# Reshaping a nanobody against a thioesterase-like protein

Our target is a fluoroacetyl-CoA-specific thioesterase-like domain-containing protein from Actinomycetes.

Target sequence: MTAGTLRNRRTVTAEESAERWGNTGLDVLSTPAILGHVEQLCDAAMKPRIAEGQMTVGVAITLHHRAPVRVGRTVEYQVDAPGFARRMEFAFRLLDESGQTVCSGTHERAVIDVDAFKARMADRPVGARPANDVPARMEASG

Starting nanobody: QVQLQESGGGLVQAGGSLRLSCAASGSILSGDIMGWYRQAPGKQREFVAISFGGATYYAGSVKGRFTISRDNAKNTVYLQMNSLEPEDTAVYYCNVYKGSRHYWGQGTQVTVSA

Folding the sequences together gives this model.
Amino acid sequence: MTAGTLRNRRTVTAEESAERWGNTGLDVLSTPAILGHVEQLCDAAMKPRIAEGQMTVGVAITLHHRAPVRVGRTVEYQVDAPGFARRMEFAFRLLDESGQTVCSGTHERAVIDVDAFKARMADRPVGARPANDVPARMEASG
Amino acid sequence: QVQLQESGGGLVQAGGSLRLSCAASGSILSGDIMGWYRQAPGKQREFVAISFGGATYYAGSVKGRFTISRDNAKNTVYLQMNSLEPEDTAVYYCNVYKGSRHYWGQGTQVTVSA
């Protein structure tokens, strides 16, 4: 099922610290930073395979943050990419320097047509409610 | 416009090594994706490796044997291919993904004899 694995080895920086989220004294890799990095890696795995005028957007994520990694220590992101499709679910994990899994989860992304997406946004009435009550759209089988 | 020129292909015995190079003309930023694909006779073009902002992504079939690297000062991406197998025989294509567009080189032949 895995078409390939993306790896990104990083040293945790102060900009990625939980302290940026108000957790004073917790100088460890933050959950939001992990989420952002996972999205970037999954997107990068899709971009060489999408057409002009397309992009990818995040649809879902599950994330289990099980152990800390201090600022200044090394972490390795591993993302398993499935075969390319308009909707893809990635499995990911983070390993610390000892090879222990400190975070894991799944992330789903979808290909969108940029012009079509912008056209749908332009049709929204003034004062429209936030879209948080709109369920994920069902796609035709493919 | 981005124009790509591959080099470094050739004939090599199984177990051998080759290094492919791809020079890009035009403006390429470190955040633009550069990479390699390959196509064997009668098969679809398949992903090999990409480099993006310090991250690397490899197809499972080449992991541990191939290494992608990048020299941003020269707008050049490299593919170091070690422990080559006959199954690696293909035309190798350089790719740049920039501005929501794919740019392709003309390809360089790699042939691995048993």
């Amino acid at each position: 099922m895995t078409a390939g694995t993306l790896r990104n080895r990083r040293t945790v920086t102060a900009e990625e610290s939980a302290e940026r989220w108000g957790n004073t004294g917790l100088d460890v890799l933050s959950t939001p930073a992990i989420l952002g990095h996972v999205e970037q890696l999954c997107d990068a795995a899709m971009k060489p395979r999408i057409a002009e005028g397309q992009m990818t957007v995040g649809v879902a994520i599950t994330l289990h943050h099980r152990a800390p990694v201090r600022v200044g220590r090394t972490v390795e992101y591993q993302v398993d990419a499935p075969g390319f499709a308009r909707r893809m679910e990635f499995a990911f994990r983070l390993l610390d320097e000892s090879g222990q899994t400190v975070c894991s989860g799944t992330h789903e992304r979808a290909v969108i047509d940029v012009d079509a997406f912008k056209a749908r946004m332009a049709d929204r009435p003034v004062g429209a409610r936030p879209a948080n009550d709109v369920p994920a759209r069902m796609e035709a089988s493919g | 416009q981005v124009q790509l020129q591959e080099s470094g292909g050739g004939l090599v015995q199984a177990g051998g090594s080759l290094r492919l190079s791809c020079a890009a003309s035009g403006s390429i930023l470190s955040g633009d994706i550069m990479g390699w694909y390959r196509q064997a006779p009668g098969k679809q073009r398949e992903f090999v490796a990409i480099s993006f902002g310090g991250a690397t992504y490899y197809a499972g079939s080449v992991k541990g044997r191939f290494t992608i690297s990048r020299d941003n000062a020269k707008n050049t991406v490299y593919l170091q291919m070690n422990s080559l197998e006959p199954e690696d025989t293909a035309v190798y294509y350089c790719n740049v993904y920039k501005g929501s567009r794919h740019y392709w080189g003309q390809g360089t032949q790699v042939t691995v004899s048993a």

The site combines a helical stretch (Gln40 to Arg49), the loop holding Ile50 and Glu52, and strand residues including Ala3 to Asn8 and Arg10. Numbering is sequential along each chain, with no antibody scheme. Every structure and outcome here is computed, and none has been tested experimentally.

Each variant is compared with the working design, the best so far. That begins as the starting nanobody, which has no reliable pose on the target.

## 1. Ala55→Gly and Arg101→Lys

These substitutions remove a methyl group in CDR2 and swap one positive residue for another in CDR3. Are they an upgrade for binding?

No, they are a predicted downgrade. With neither design reliably placed, contacts cannot say why.

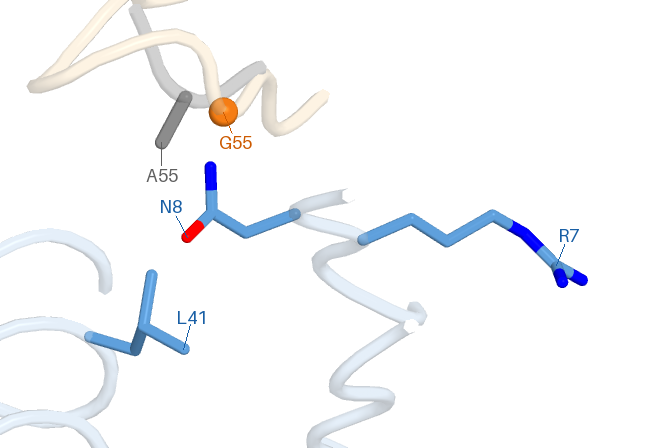
Ala55→Gly near target Arg7, Asn8 and Leu41, with the old side chain gray, the new one orange and target residues blue. The close-ups each come from a single predicted structure, whose polar contacts are dashed; a bond that most other predictions lack is treated as absent in the text.

## 2. Arg101→Leu

The same CDR3 arginine, with no known partner, becomes hydrophobic. Briefly, what happens to binding?

The substitution is predicted to impair it. The pose remains uncertain, though both variants lacking this arginine have fared worse.

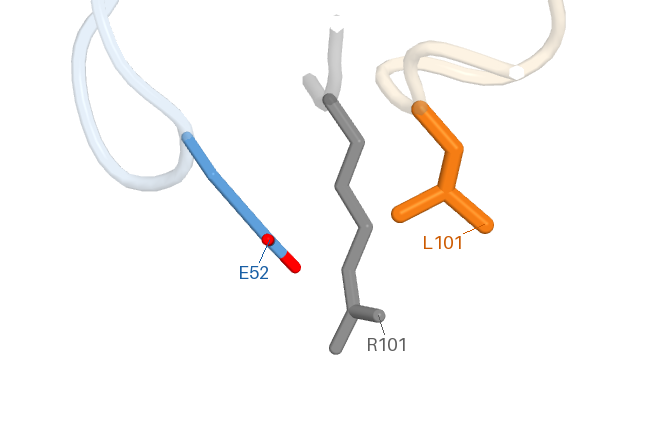
Arg101→Leu near target Glu52.

## 3. His102→Trp

The next CDR3 residue, also without assigned contacts, takes a larger ring. What does that do to the interaction?

It loosens the modelled interaction. No dependable pose emerges to explain this.

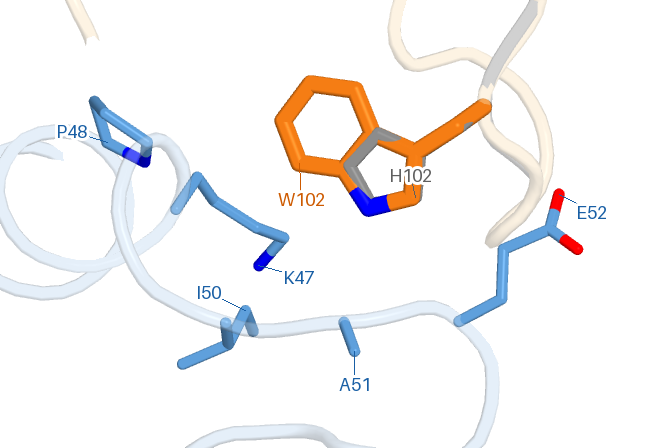
His102→Trp near target Lys47, Pro48 and Ile50 to Glu52, with the old binder laid onto the new pose.

## 4. Ile50→Leu and Tyr57→Met

In CDR2 of the still unplaced nanobody, a branch moves and an aromatic ring becomes a flexible chain. Does this variant bind more tightly?

Yes, it is predicted to, and it becomes the working design. A credible pose appears: binder Leu50 rests against target Pro48, and binder Met57 against target Gly4, Leu6 and Ala45. Adaptable hydrophobic side chains plausibly suit this nonpolar patch, though we cannot divide the credit.

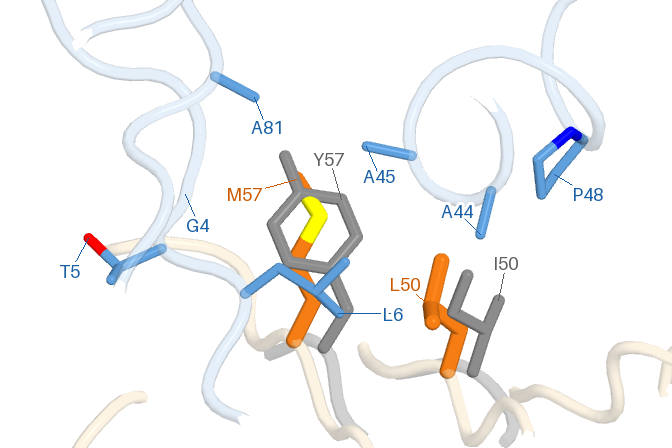
Tyr57→Met and Ile50→Leu among target residues including Gly4, Leu6, Ala45 and Pro48.

## 5. Phe52→Arg and Tyr58→His

In CDR2, Phe52 lies against target Gln40, Leu41 and Ala44, while Tyr58 grazes target Ala3 and Gly4. Is replacing both an upgrade?

No, the prediction is a downgrade, and the pose becomes uncertain. Putting a charge where a ring covered the helix is a likely cause, but it is not tested alone.

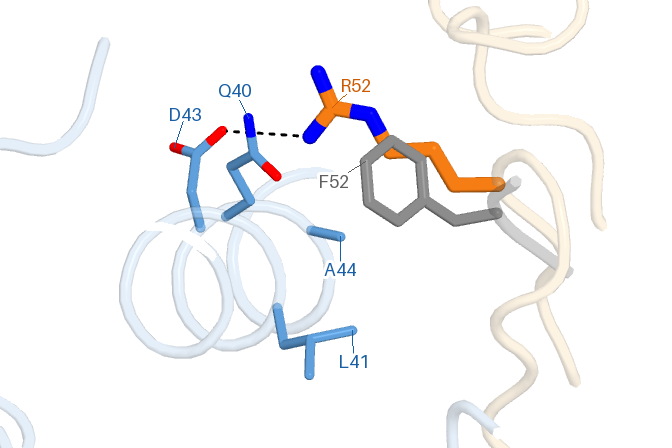
Phe52→Arg beside target Gln40, Leu41, Asp43 and Ala44.

## 6. Ile33→Leu and Thr56→Pro

Ile33 in CDR1 nestles against target Ala44, Lys47 and Pro48. Thr56 in CDR2 shares a backbone hydrogen bond with target Arg7. In short, how does binding respond to this pair?

Predicted binding suffers greatly, and no reliable pose remains. Proline lacks an amide hydrogen and restricts the backbone, so it may break the pairing with the strand. Leucine may also fit the helix less well.

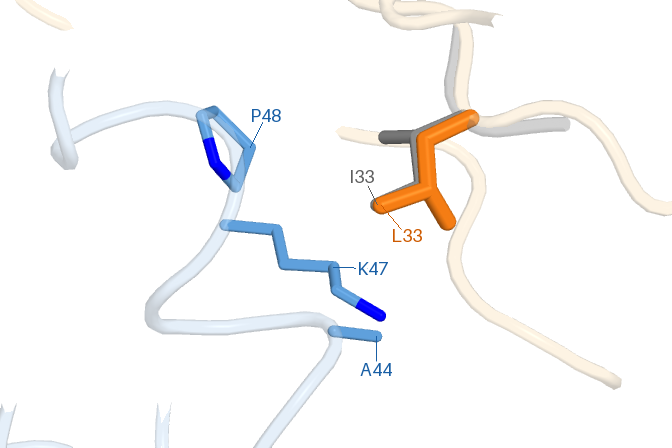
Ile33→Leu beside target Ala44, Lys47 and Pro48, with the variant laid onto the earlier pose.

## 7. Ser100→Thr and His102→Asp

In CDR3, Ser100 only brushes target Glu52. His102 sits against target Pro48 and hydrogen-bonds to the backbone of target Ile50. What do these substitutions do to the interaction?

They loosen it sharply in the prediction, leaving no trustworthy pose. Aspartate may be poorly suited to a proline ring and backbone carbonyls, although threonine could share the blame.

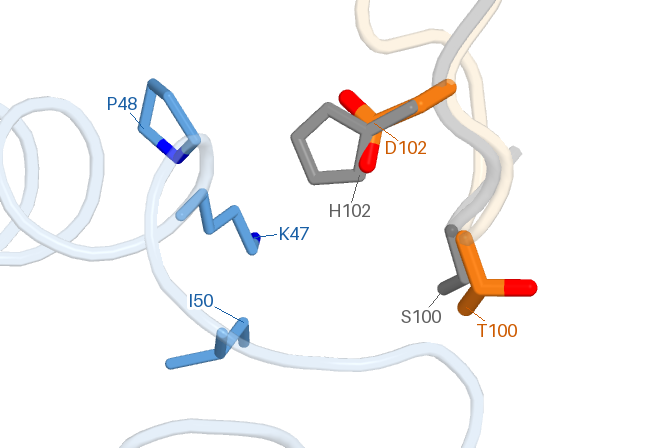
His102→Asp and Ser100→Thr near target Lys47, Pro48 and Ile50, with the variant laid onto the earlier pose.

## 8. Ser100→His

Now only the serine at the edge of target Glu52 changes. Does this variant bind more tightly?

No, about as tightly by prediction, so the working design stays. Histidine makes the same glancing contact, suggesting that this position has room to spare.

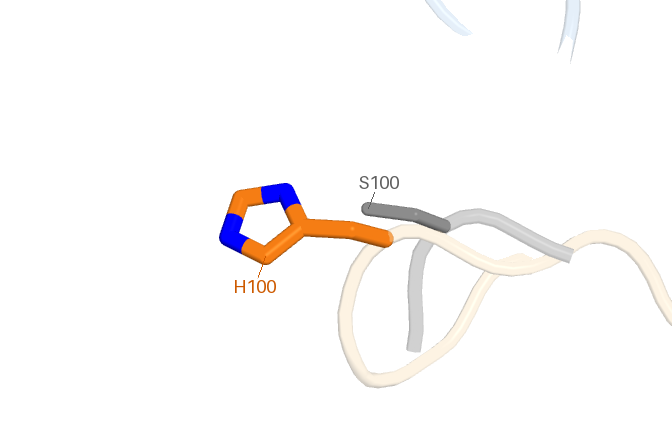
Ser100→His, with no target residue close enough to draw.

## 9. Gly54→Gln and Ala55→Pro

In CDR2, Gly54 skims target Arg7 and Asn8, and Ala55 fits against target Leu6 and Asn8. Is this pair an upgrade?

No, it is a large predicted downgrade, without a convincing pose. Losing glycine's flexibility or adding proline's rigidity could distort the loop where it meets the strand.

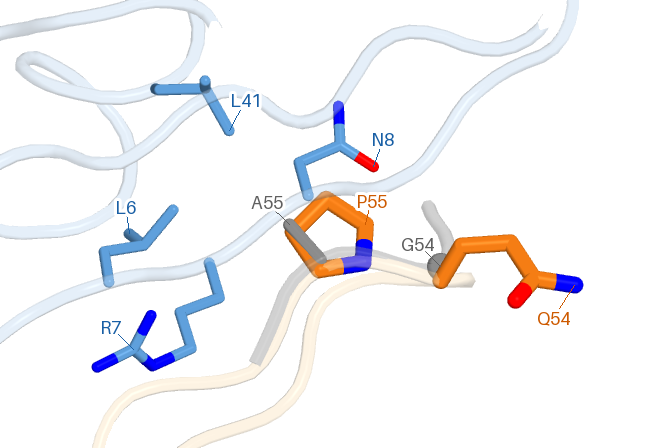
Ala55→Pro and Gly54→Gln near target Leu6, Arg7, Asn8 and Leu41.

## 10. Gly53→Arg and Ala55→Thr

Binder Gly53 lightly touches target Asn8, which Ala55 also contacts along with target Leu6. Both positions grow. What is the effect on binding?

Computed binding is badly impaired, and the pose is no longer dependable. Either larger side chain might crowd the strand.

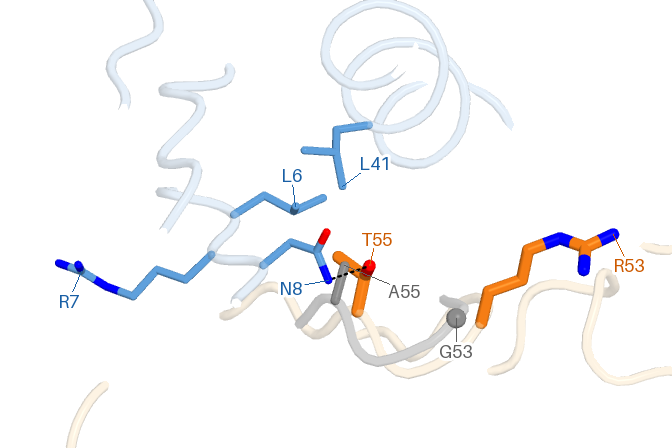
Ala55→Thr and Gly53→Arg near target Leu6, Arg7, Asn8 and Leu41.

## 11. Tyr97→Asn and Arg101→Asn

In CDR3, Tyr97 leans on target Lys47, and Arg101 just reaches target Glu52. What do asparagines here do to the interaction?

They are predicted to loosen it. Binder Asn97 still contacts target Lys47 and adds a hydrogen bond to its backbone, while Asn101 still grazes target Glu52. That bond may not repay the loss of an aromatic surface or of a positive charge near the glutamate.

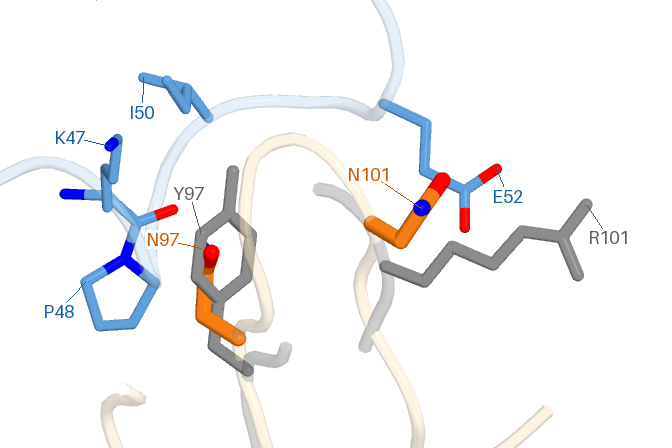
Tyr97→Asn and Arg101→Asn near target Lys47, Pro48, Ile50 and Glu52.

## 12. Ala55→Arg

Here the binder alanine against target Leu6 and Asn8 changes alone. Does the variant bind more tightly?

No, far less tightly in the prediction, with no secure pose. A long, charged side chain probably cannot fit here. Glycine, proline and threonine also appeared in poorer variants, though always with another substitution.

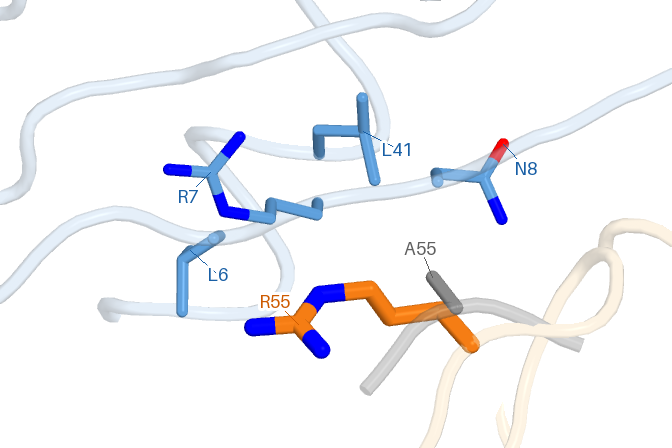
Ala55→Arg near target Leu6, Arg7, Asn8 and Leu41.

## 13. Tyr58→Ser

This CDR2 ring makes only faint contact with target Ala3 and Gly4. Is serine an upgrade?

No, it is a predicted sideways move and is not kept. Serine still brushes target Gly4. The ring seems dispensable, which adds to the suspicion on Phe52→Arg in variant 5.

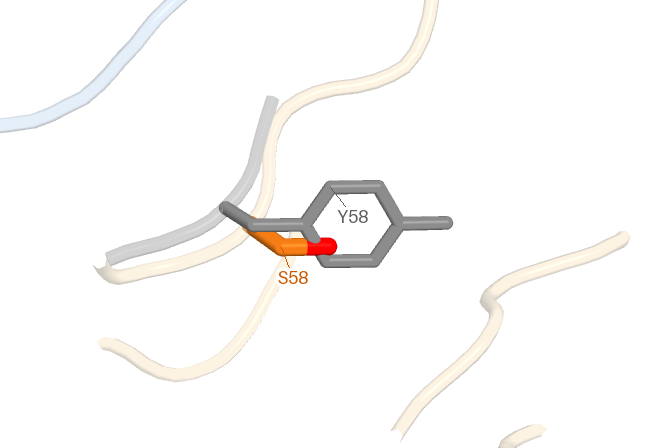
Tyr58→Ser, with no target residue close enough to draw.

## 14. Leu50→Val and Gly53→Ala

Binder Leu50 meets target Pro48, and binder Gly53 skirts target Asn8. One shrinks and the other grows. Briefly, how does binding fare?

It is heavily impaired in the model, and the pose turns unreliable. Valine may fall short of the proline and, like the original isoleucine, branches close to the backbone. Alanine's part cannot be separated out.

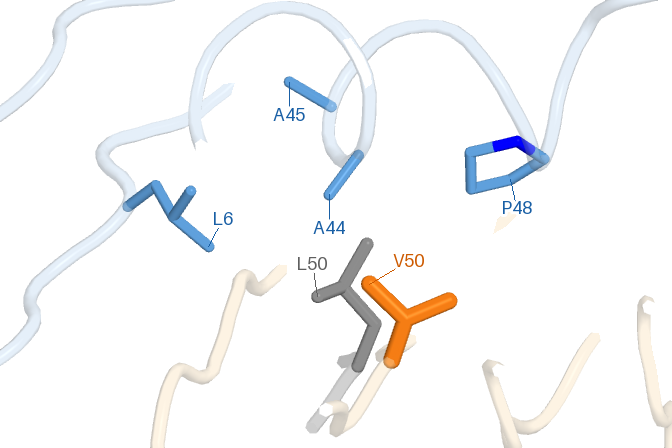
Leu50→Val near target Leu6, Ala44, Ala45 and Pro48.

## 15. His102→Tyr

We return to the binder histidine that contacts target Pro48 and the backbone of target Ile50. What does tyrosine do to the interaction?

Nothing notable: the predicted interaction holds, and histidine stays. Tyrosine instead lies against target Glu52, with a backbone hydrogen bond to it. Elsewhere, binder Thr56 loses its bond to target Arg7, while framework Lys63 no longer sits near that like charge. Gains and losses may cancel.

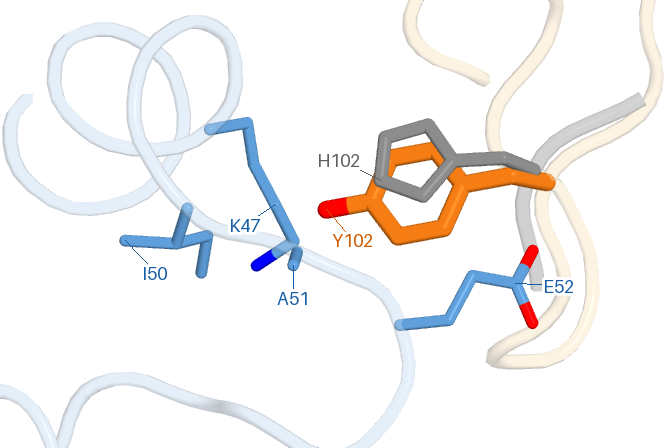
His102→Tyr near target Lys47, Ile50, Ala51 and Glu52, with the old binder laid onto the new pose.

## 16. Gly53→Asp and Ser100→Arg

These binder residues make marginal contact with target Asn8 and Glu52, respectively, and both now take a charge. Does the variant bind more tightly?

Yes, according to the prediction, and it becomes the working design. Binder Asp53 forms a salt bridge with target Arg10, while binder Arg100 skims target Glu52, Gln54, Met55 and Val114. Charge pairing could explain why aspartate appears in a better variant when arginine and alanine at 53 did not, but none was tested alone.

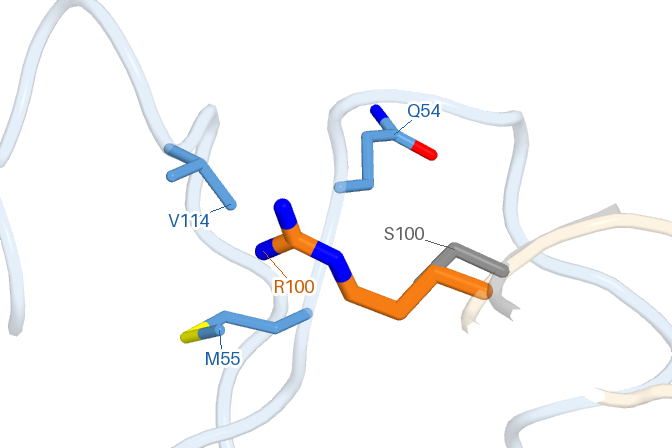
Ser100→Arg near target Gln54, Met55 and Val114.

## 17. His102→Leu

Binder His102 now hydrogen-bonds to the backbones of target Lys47 and Ile50, and still rests on target Pro48. Is leucine an upgrade?

Yes, a large predicted upgrade, and it is kept. Leucine gives up the hydrogen bonds and retains the contact with target Pro48. A medium-sized nonpolar side chain may suit that ring better than charged aspartate or bulky tryptophan and tyrosine, although those were tried in earlier backgrounds.

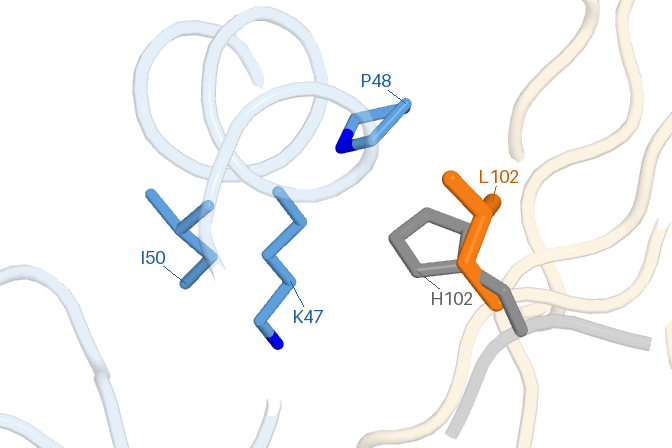
His102→Leu beside target Lys47, Pro48 and Ile50.

## What this target wants

The best design carries Ile50→Leu, Gly53→Asp, Tyr57→Met, Ser100→Arg and His102→Leu. It has a confident modelled interface and is predicted to bind far better than the start.

Final nanobody: QVQLQESGGGLVQAGGSLRLSCAASGSILSGDIMGWYRQAPGKQREFVALSFDGATMYAGSVKGRFTISRDNAKNTVYLQMNSLEPEDTAVYYCNVYKGRRLYWGQGTQVTVSA

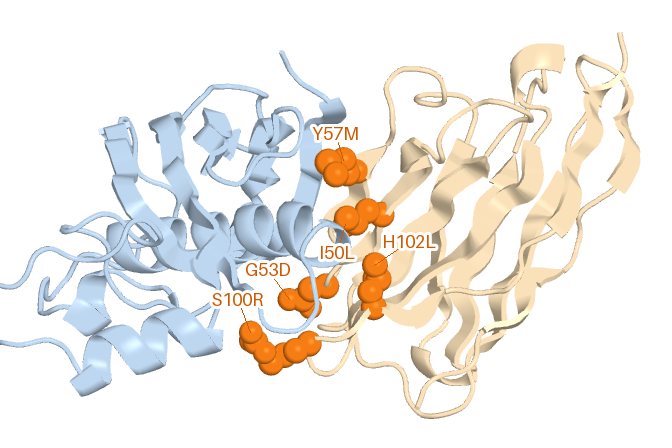
The final complex, with the target pale blue, the binder pale orange and side chains that differ from the start as orange spheres.

Along the target's helix, the predictions favor hydrophobic cover: binder Ile33 and Leu102 at Pro48, Phe52 over Gln40, Leu41 and Ala44, and Tyr97 against Lys47. Along the target's strand, they favor a small Ala55 against Leu6 and Asn8, a Thr56 backbone free to pair with Arg7, and a flexible Met57 across Gly4 to Leu6.

They also favor keeping binder Arg101, which ends in a salt bridge with target Glu52. Binder Leu50, Asp53 and Arg100 arrived in improving pairs, but their earlier contacts are not evident in the final interface, so their roles are less certain. Binder position 58 tolerates serine and 100 tolerates histidine, while framework Lys63 remains near the like charge of target Arg7.

The predictions argue most directly against arginine at binder position 55. With less certainty, since these came in pairs, they also disfavor proline at 55 or 56 and charge at 52 or 102.